User: The target is thioredoxin domain-containing protein 17 from lice (Phthiraptera), and the binder is a nanobody.

Target sequence: MVTEVHVDGYDALNELLHSLNPETKLVLYFAGQVNDKGENWCPDCQAAEPIVKEVLEECSKKNFTFIHVSVGSREEWKDPNCKFRTDERFKLTSVPTLIKFHSVERLNDIECQDKENIRMLFEDL

Starting nanobody: DVQLVESGGGLVQPGGSLRLSCAASESSFSLYAMAWYRQGPGEQRELVAVIARGGLTDYADSVKGRFTISRDNAKNMVYLLMSNLRPEDTAVYYCNRLNYEPWGQGTQVTVSS

Computed backbone of the complex, before any changes:
């Protein structure tokens, strides 16, 4: 079973991470904010979303937590002080980004649009 | 030993309300995120709601606006207030430390006219 949680922004993510058991198998998915019509300001996020969702649906026998993190508006993301860019745990340079937490494994914006890359990231979960 | 006990389930009519409770004894309950999951007949267990130790919450789309998760750290309790219940909410409900062993026995909620 994959447990899917959504958080909006850096402070919410940090609060959730501090509440997790240290042994939690964890994947972080960072993407732009979605408006009321379900549209993401980030085109690569728009393209990756259905692909990520499809691979997650294949993971019914796996056991990990998947956190969908909104990095906020395009303006918030472009701010050089954006904490998602500066925090040593994340150091994001693009969205979307998938990170297997407690691992060096991650996928950048282009890599998140390839179903096989995502399957490989989840393989040992 | 199992340290989580769910209660408050029952039979309700569509549109009705129930409040589920989860008691955690002597654990470091207040240090962890807590969640409610549910499992309908022949279905996989799914997340319903989560609450972080500081009170941040998230809900499954299917229950958003109808269910409210809360916690009382002094009493080691987690609650799920369910409103406007529908037949598809029929399931065994479990509280848990966000997909972490062990699981409790759950409490049955049945929504039927």

Where is the site?

Expert: Numbering each chain sequentially, it spans the target's helix from Ala12 to Ser19, the following loop at Leu20 and Asn21, and strands carrying Met1, Thr3, Val5, Asn63 and Thr65. Every structure and binding outcome here is computed, and nothing is measured. Each step places replacements in the running best, initially the starting nanobody.

User: Do R53S, L56S and Y100D together weaken or strengthen the predicted grip?

Expert: They weaken it greatly. The binder's CDR2 residues Arg53 and Leu56 lie against the target helix, and its CDR3 Tyr100 hydrogen-bonds to target Glu23. The variant has no reliable placement, perhaps because all three side chains shrink.

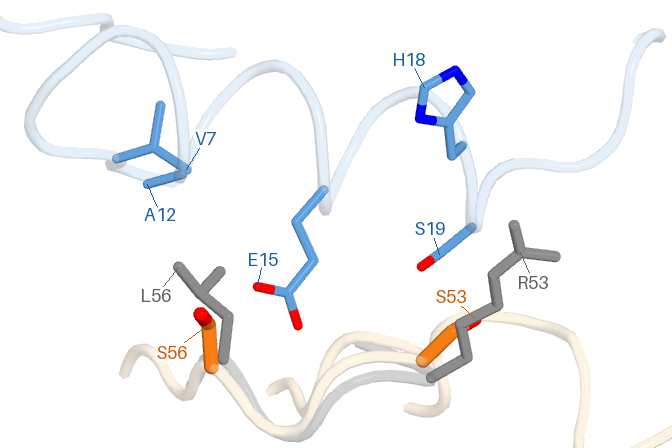
L56S and R53S are overlaid on the earlier pose near target Ala12, Glu15 and Ser19, with old side chains gray, new ones orange and target residues blue. These views use one predicted model apiece and draw its polar contacts as dashes; the text goes by what most predictions agree on, which may be fewer bonds.

User: Say whether A33D, G55S and R97H hurt or help predicted binding.

Expert: They hurt badly, leaving no dependable pose. Beforehand, the binder's CDR1 Ala33 pairs backbones with target Ser19, while its Gly55 and Arg97 hydrogen-bond to target Glu15 and Asn21 respectively. Any of the three could be responsible.

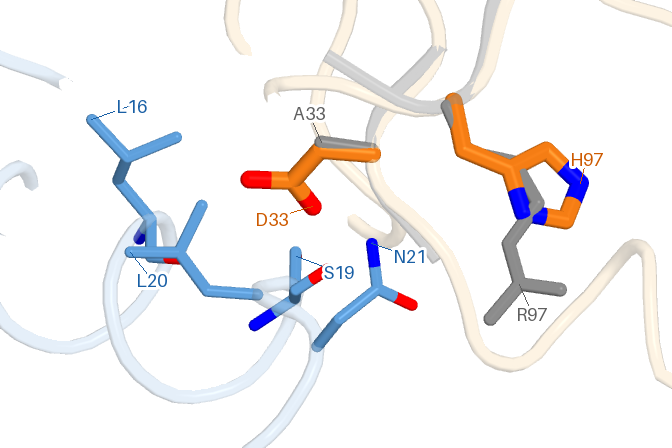
A33D and R97H are overlaid on the earlier pose beside target Ser19 and Asn21.

User: Would N99G strengthen the modelled grip?

Expert: No, it weakens it sharply, and the docking becomes uncertain. Binder Asn99 hydrogen-bonds to target Asn63. Glycine removes that side chain and may loosen CDR3, which this design apparently cannot afford.

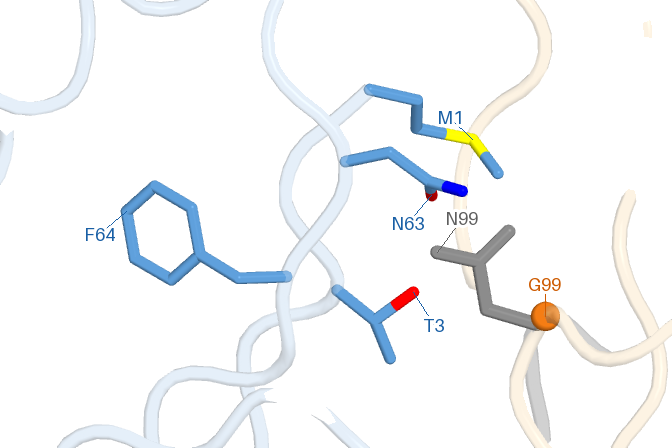
N99G is overlaid on the earlier pose near target Thr3 and Asn63.

User: Is predicted binding preserved with R53E, L56N and L98I?

Expert: No, it is heavily reduced, with no settled pose. Binder Arg53 lies against target His18 and Ser19, Leu56 against target Ala12 and Glu15, and Leu98 against target Thr3. An added acid near target Glu15 could be unfavorable, as could lost hydrophobic contact.

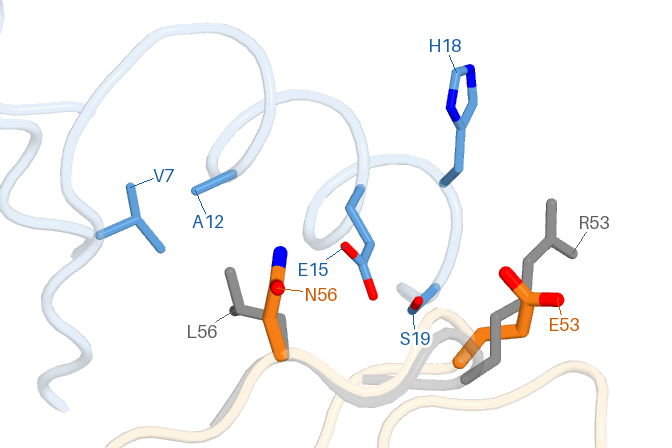
L56N and R53E are overlaid on the earlier pose along target Ala12, Glu15 and His18.

User: Do A52P, L56S and R97N loosen or tighten the computed hold?

Expert: They loosen it greatly, and no convincing complex forms. Binder Ala52 and Leu56 both touch target Glu15, and its Arg97 bonds to target Asn21. Proline may distort CDR2, although every variant so far with a polar residue at binder position 56 also fares poorly.

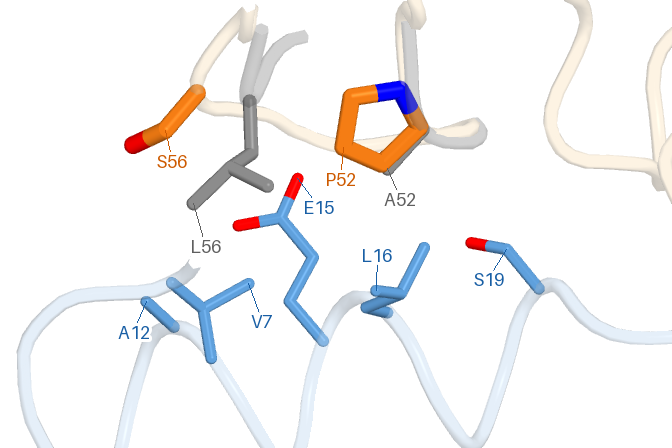
L56S and A52P are overlaid on the earlier pose near target Ala12 and Glu15.

User: Does G54R hurt or help in the prediction?

Expert: It hurts severely. Binder Gly54 hydrogen-bonds to target Glu15 through its backbone. Arginine might seem a natural partner for that acid, yet the model finds no trustworthy pose, suggesting that this turn needs a small residue.

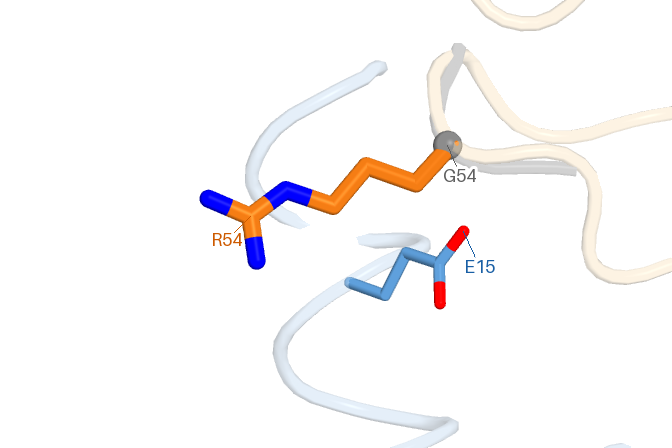
G54R is overlaid on the earlier pose beside target Glu15.

User: Would L31F, G54N and Y100F strengthen the expected grip?

Expert: No, it becomes far weaker, with the binder's position unresolved. Binder Leu31 only grazes the target helix. Phenylalanine at 100 lacks the hydroxyl that can bond to target Glu23, and asparagine enlarges binder position 54, so several causes are plausible.

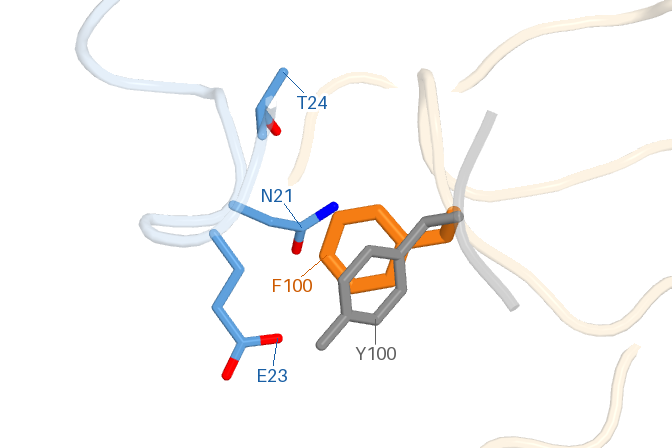
Y100F is overlaid on the earlier pose near target Asn21 and Glu23.

User: Is modelled binding preserved with A52T, G54A and Y100E?

Expert: Preserved and improved, so this becomes the running best. Where binder Ala52 simply touches target Glu15, Thr52 hydrogen-bonds to it and reaches target Leu16, plausibly using both its hydroxyl and its methyl. Binder Ala54 keeps the backbone bond to Glu15, and Glu100 gives up target Glu23 for a bond to target Asn21.

Elsewhere, binder Leu98 gains contact with target Val5 and Leu20, and Asn99 bonds to target Thr65, while binder Gly55 and Leu56 lose their backbone bonds to Glu15. No single replacement can take the credit.

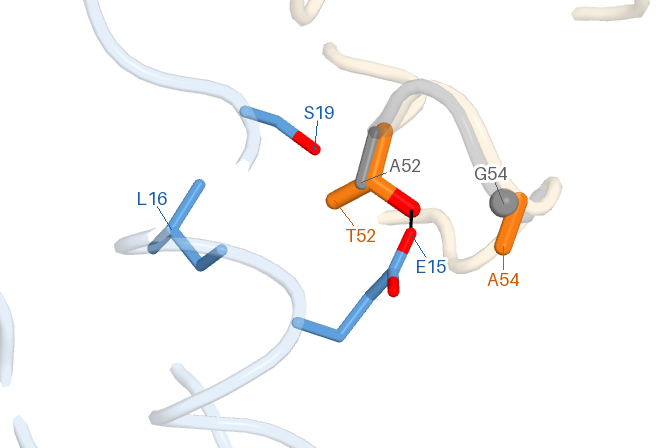
A52T and G54A are shown with target Glu15, Leu16 and Ser19.

User: Does A33D alone weaken or strengthen the predicted grip?

Expert: It weakens it drastically, leaving no credible pose. Binder Ala33 sits directly against target Ser19. A larger, charged side chain probably crowds that spot and disturbs the backbone pairing.

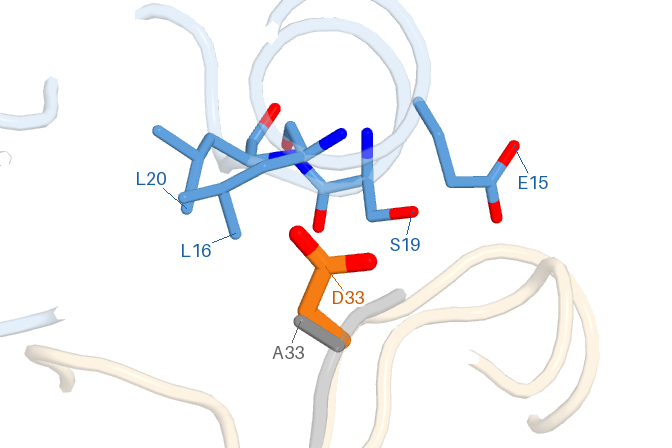
A33D is overlaid on the earlier pose near target Leu16, Ser19 and Leu20.

User: Say whether Y32F, T52Y and D58S hurt or help computed binding.

Expert: They hurt greatly, and the arrangement becomes uncertain. In the running best, Tyr32 rests on target Leu20 and Asn21, Thr52 fits against the target helix, and Asp58 bonds to the backbone of target His6. Tyrosine's bulk at 52 is one suspect.

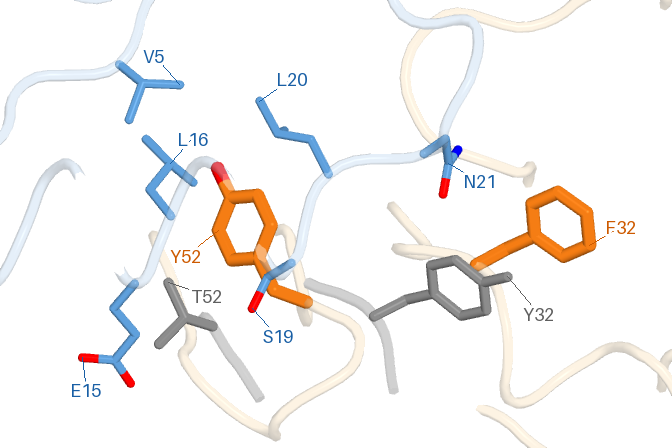
T52Y and Y32F are shown with target Glu15, Leu16, Leu20 and Asn21.

User: Would T52Y, L98E and E100L strengthen the modelled hold?

Expert: No, they weaken it greatly, with no reliable docking. Besides enlarging binder position 52, they put a charge where binder Leu98 meets the target's hydrophobic Val5 and Leu20, and remove the Glu100 side chain that bonds to target Asn21. Each could be costly.

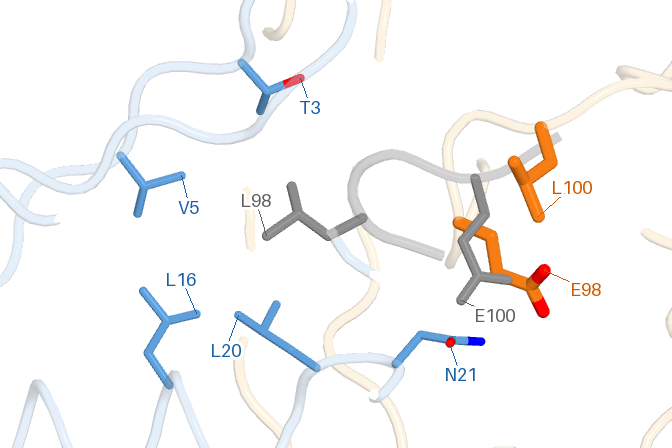
L98E and E100L are overlaid on the earlier pose near target Val5, Leu20 and Asn21.

User: Is predicted binding preserved in the A54G variant?

Expert: Preserved and improved, making a new running best. Binder Gly54 keeps the backbone bond to target Glu15 and gives up alanine's extra contact with it. The contacts don't explain the gain, though glycine may suit the turn better. The earlier improvement therefore probably comes from A52T, Y100E or both.

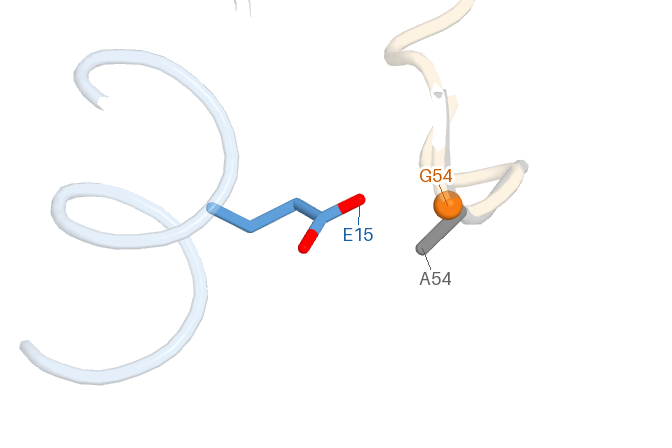
A54G is shown beside target Glu15.

User: Do L31S, D58I and N99G weaken or strengthen the computed grip?

Expert: They strengthen it, and all three carry forward. Binder position 31 stays peripheral. Ile58 loses aspartate's bond to target His6 but offers target Val5 a hydrophobic partner. Gly99 gives up bonds to target Met1, Thr3, Asn63 and Phe64, while binder Glu101 comes to rest on Asn63 and Tyr37 trades its bond to Thr3 for close contact.

Since N99G alone is very damaging in the starting design, its effect seems to depend on the surrounding sequence. Which replacement drives this gain is unclear.

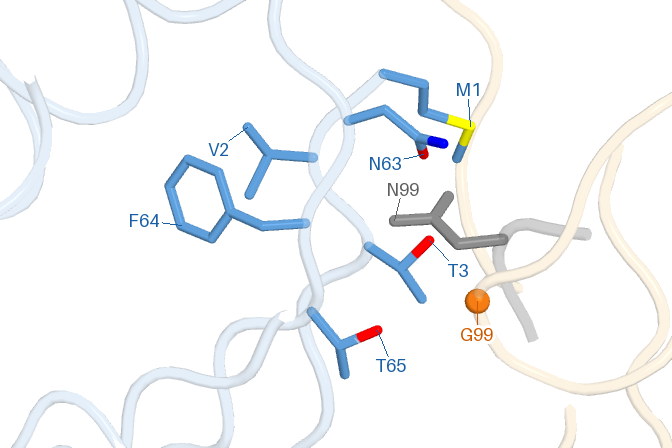
N99G is shown with target Met1, Thr3, Asn63, Phe64 and Thr65.

User: Does T52Y by itself hurt or help predicted binding?

Expert: It hurts badly, leaving the pose in doubt. Binder Thr52 nestles among target Glu15, Leu16 and Ser19, where an aromatic ring probably cannot fit. This could also account for both earlier combinations containing it.

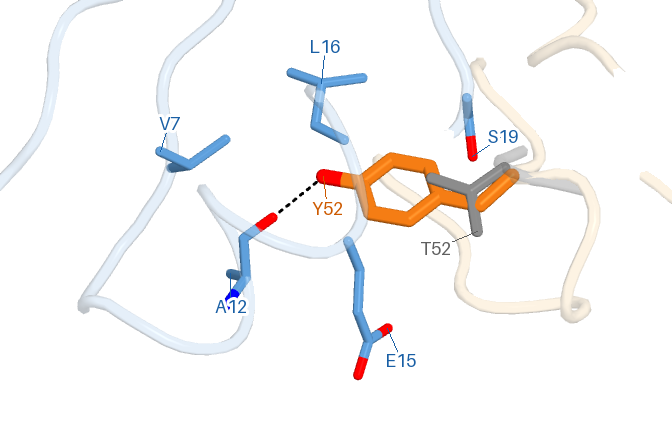
T52Y is shown with target Glu15, Leu16 and Ser19.

User: Would T52H, G54N and I58R strengthen the expected grip?

Expert: No, they weaken it sharply, and no dependable pose emerges. Binder Thr52 and Gly54 both bond to target Glu15, and both grow larger here, while arginine brings a charge to where binder Ile58 meets target Val5. Crowding is a likely contributor.

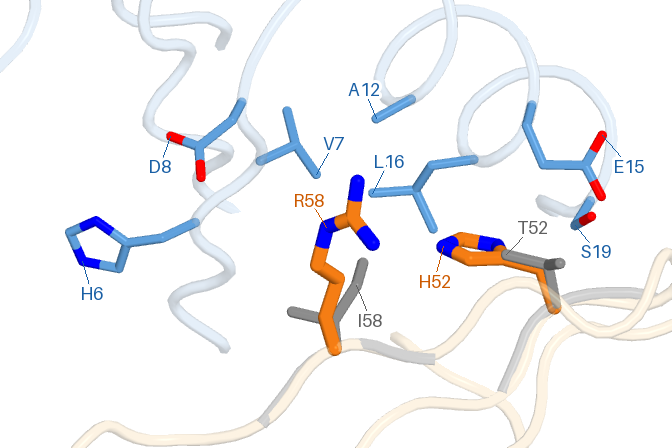
I58R and T52H are overlaid on the earlier pose near target His6, Val7 and Glu15.

User: Is modelled binding preserved with L56F, L98P and G99S?

Expert: No, it is reduced. Binder Phe56 keeps leucine's contacts, and Ser99 adds hydrogen bonds to target Thr3, Asn63, Phe64 and Thr65. However, binder Pro98 no longer reaches target Val5, Gly54 loses its bond to target Glu15, and Glu101 leaves Asn63. Extra hydrogen bonds need not improve a design.

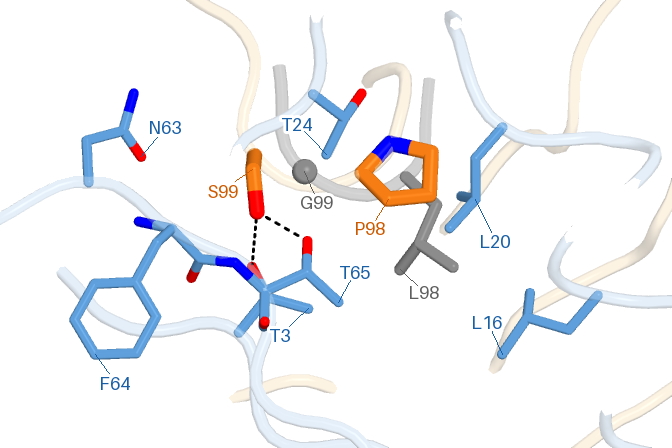
G99S and L98P are shown with target Thr3, Leu20, Asn63 and Thr65.

User: Do Y32N, G55E and L98M loosen or tighten the predicted hold?

Expert: They loosen it. Binder Asn32 only brushes the target, where tyrosine covers target Leu20 and Asn21. Binder Met98 keeps leucine's contacts and adds target Leu16, while Glu55 puts an acid near target Glu15, and Glu101 again leaves target Asn63. Lost aromatic contact or charge repulsion may be responsible.

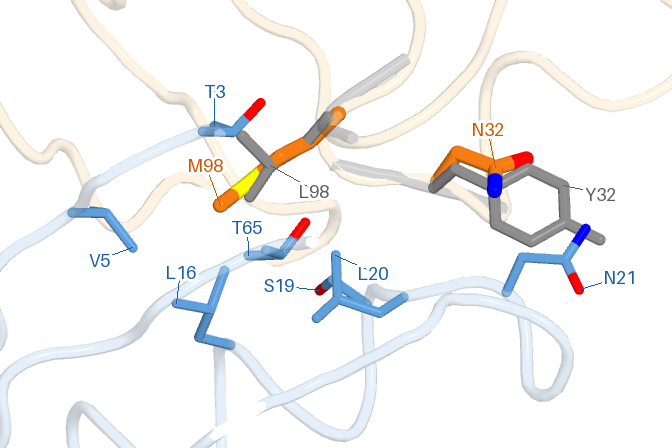
L98M and Y32N are shown with target Val5, Leu16, Leu20 and Asn21.

User: Say whether T52A, G99D and E100D hurt or help computed binding.

Expert: They hurt. Binder Ala52 loses threonine's bond to target Glu15 and its contacts with Leu16 and Ser19, and the shorter Asp100 no longer holds target Asn21. Binder Asp99 bonds to target Phe64 and Thr65, and the backbone bonding to Glu15 shifts from binder Gly54 to Gly55 and Leu56, apparently without compensating.

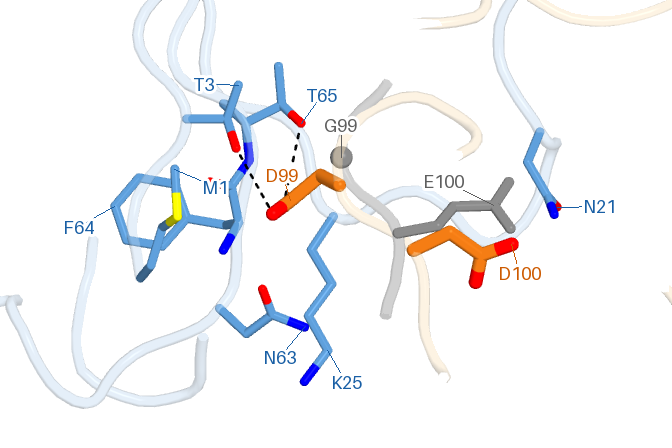
G99D and E100D are shown with target Asn21, Phe64 and Thr65.

User: Which design comes out best overall?

Expert: The one carrying L31S, A52T, D58I, N99G and Y100E. It is predicted to bind far better than the start, with a confidently modelled interface.

Final nanobody: DVQLVESGGGLVQPGGSLRLSCAASESSFSSYAMAWYRQGPGEQRELVAVITRGGLTIYADSVKGRFTISRDNAKNMVYLLMSNLRPEDTAVYYCNRLGEEPWGQGTQVTVSS

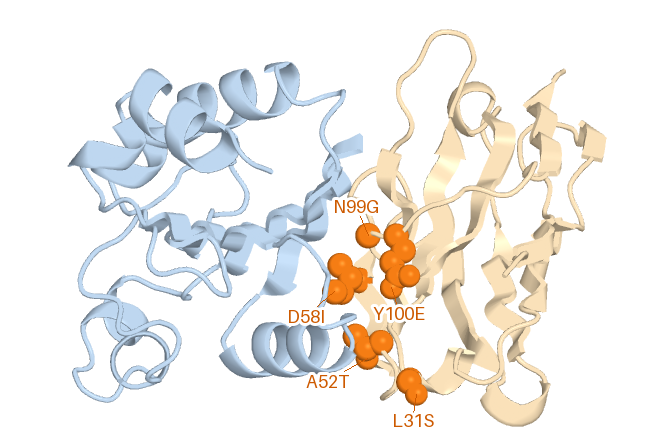
The final complex shows the target in pale blue, the binder in pale orange and side chains differing from the start as orange spheres.

User: What does this target want from a binder?

Expert: Against the target helix, the predictions favor small binder residues: Ala33 pairing with target Ser19, and Thr52 and Gly54 bonding to target Glu15. They disfavor aspartate at 33, rings at 52 and anything tried that is larger than glycine at 54.

With less certainty, since these positions change only in combinations, they favor hydrophobic binder residues at 56, 58 and 98, covering target Ala12, Val5 and Leu20, along with Tyr32 over the target loop and Glu100 reaching target Asn21. Binder Gly99 works only in a suitable background. The binder's framework residues Tyr37, Arg45, Leu47 and Trp103 complete the interface around target Met1, Thr3 and Val5. Overall, the predictions favor a close fit to the helix and nonpolar cover beside it, avoiding bulk in the tight spots and charge on the hydrophobic patch.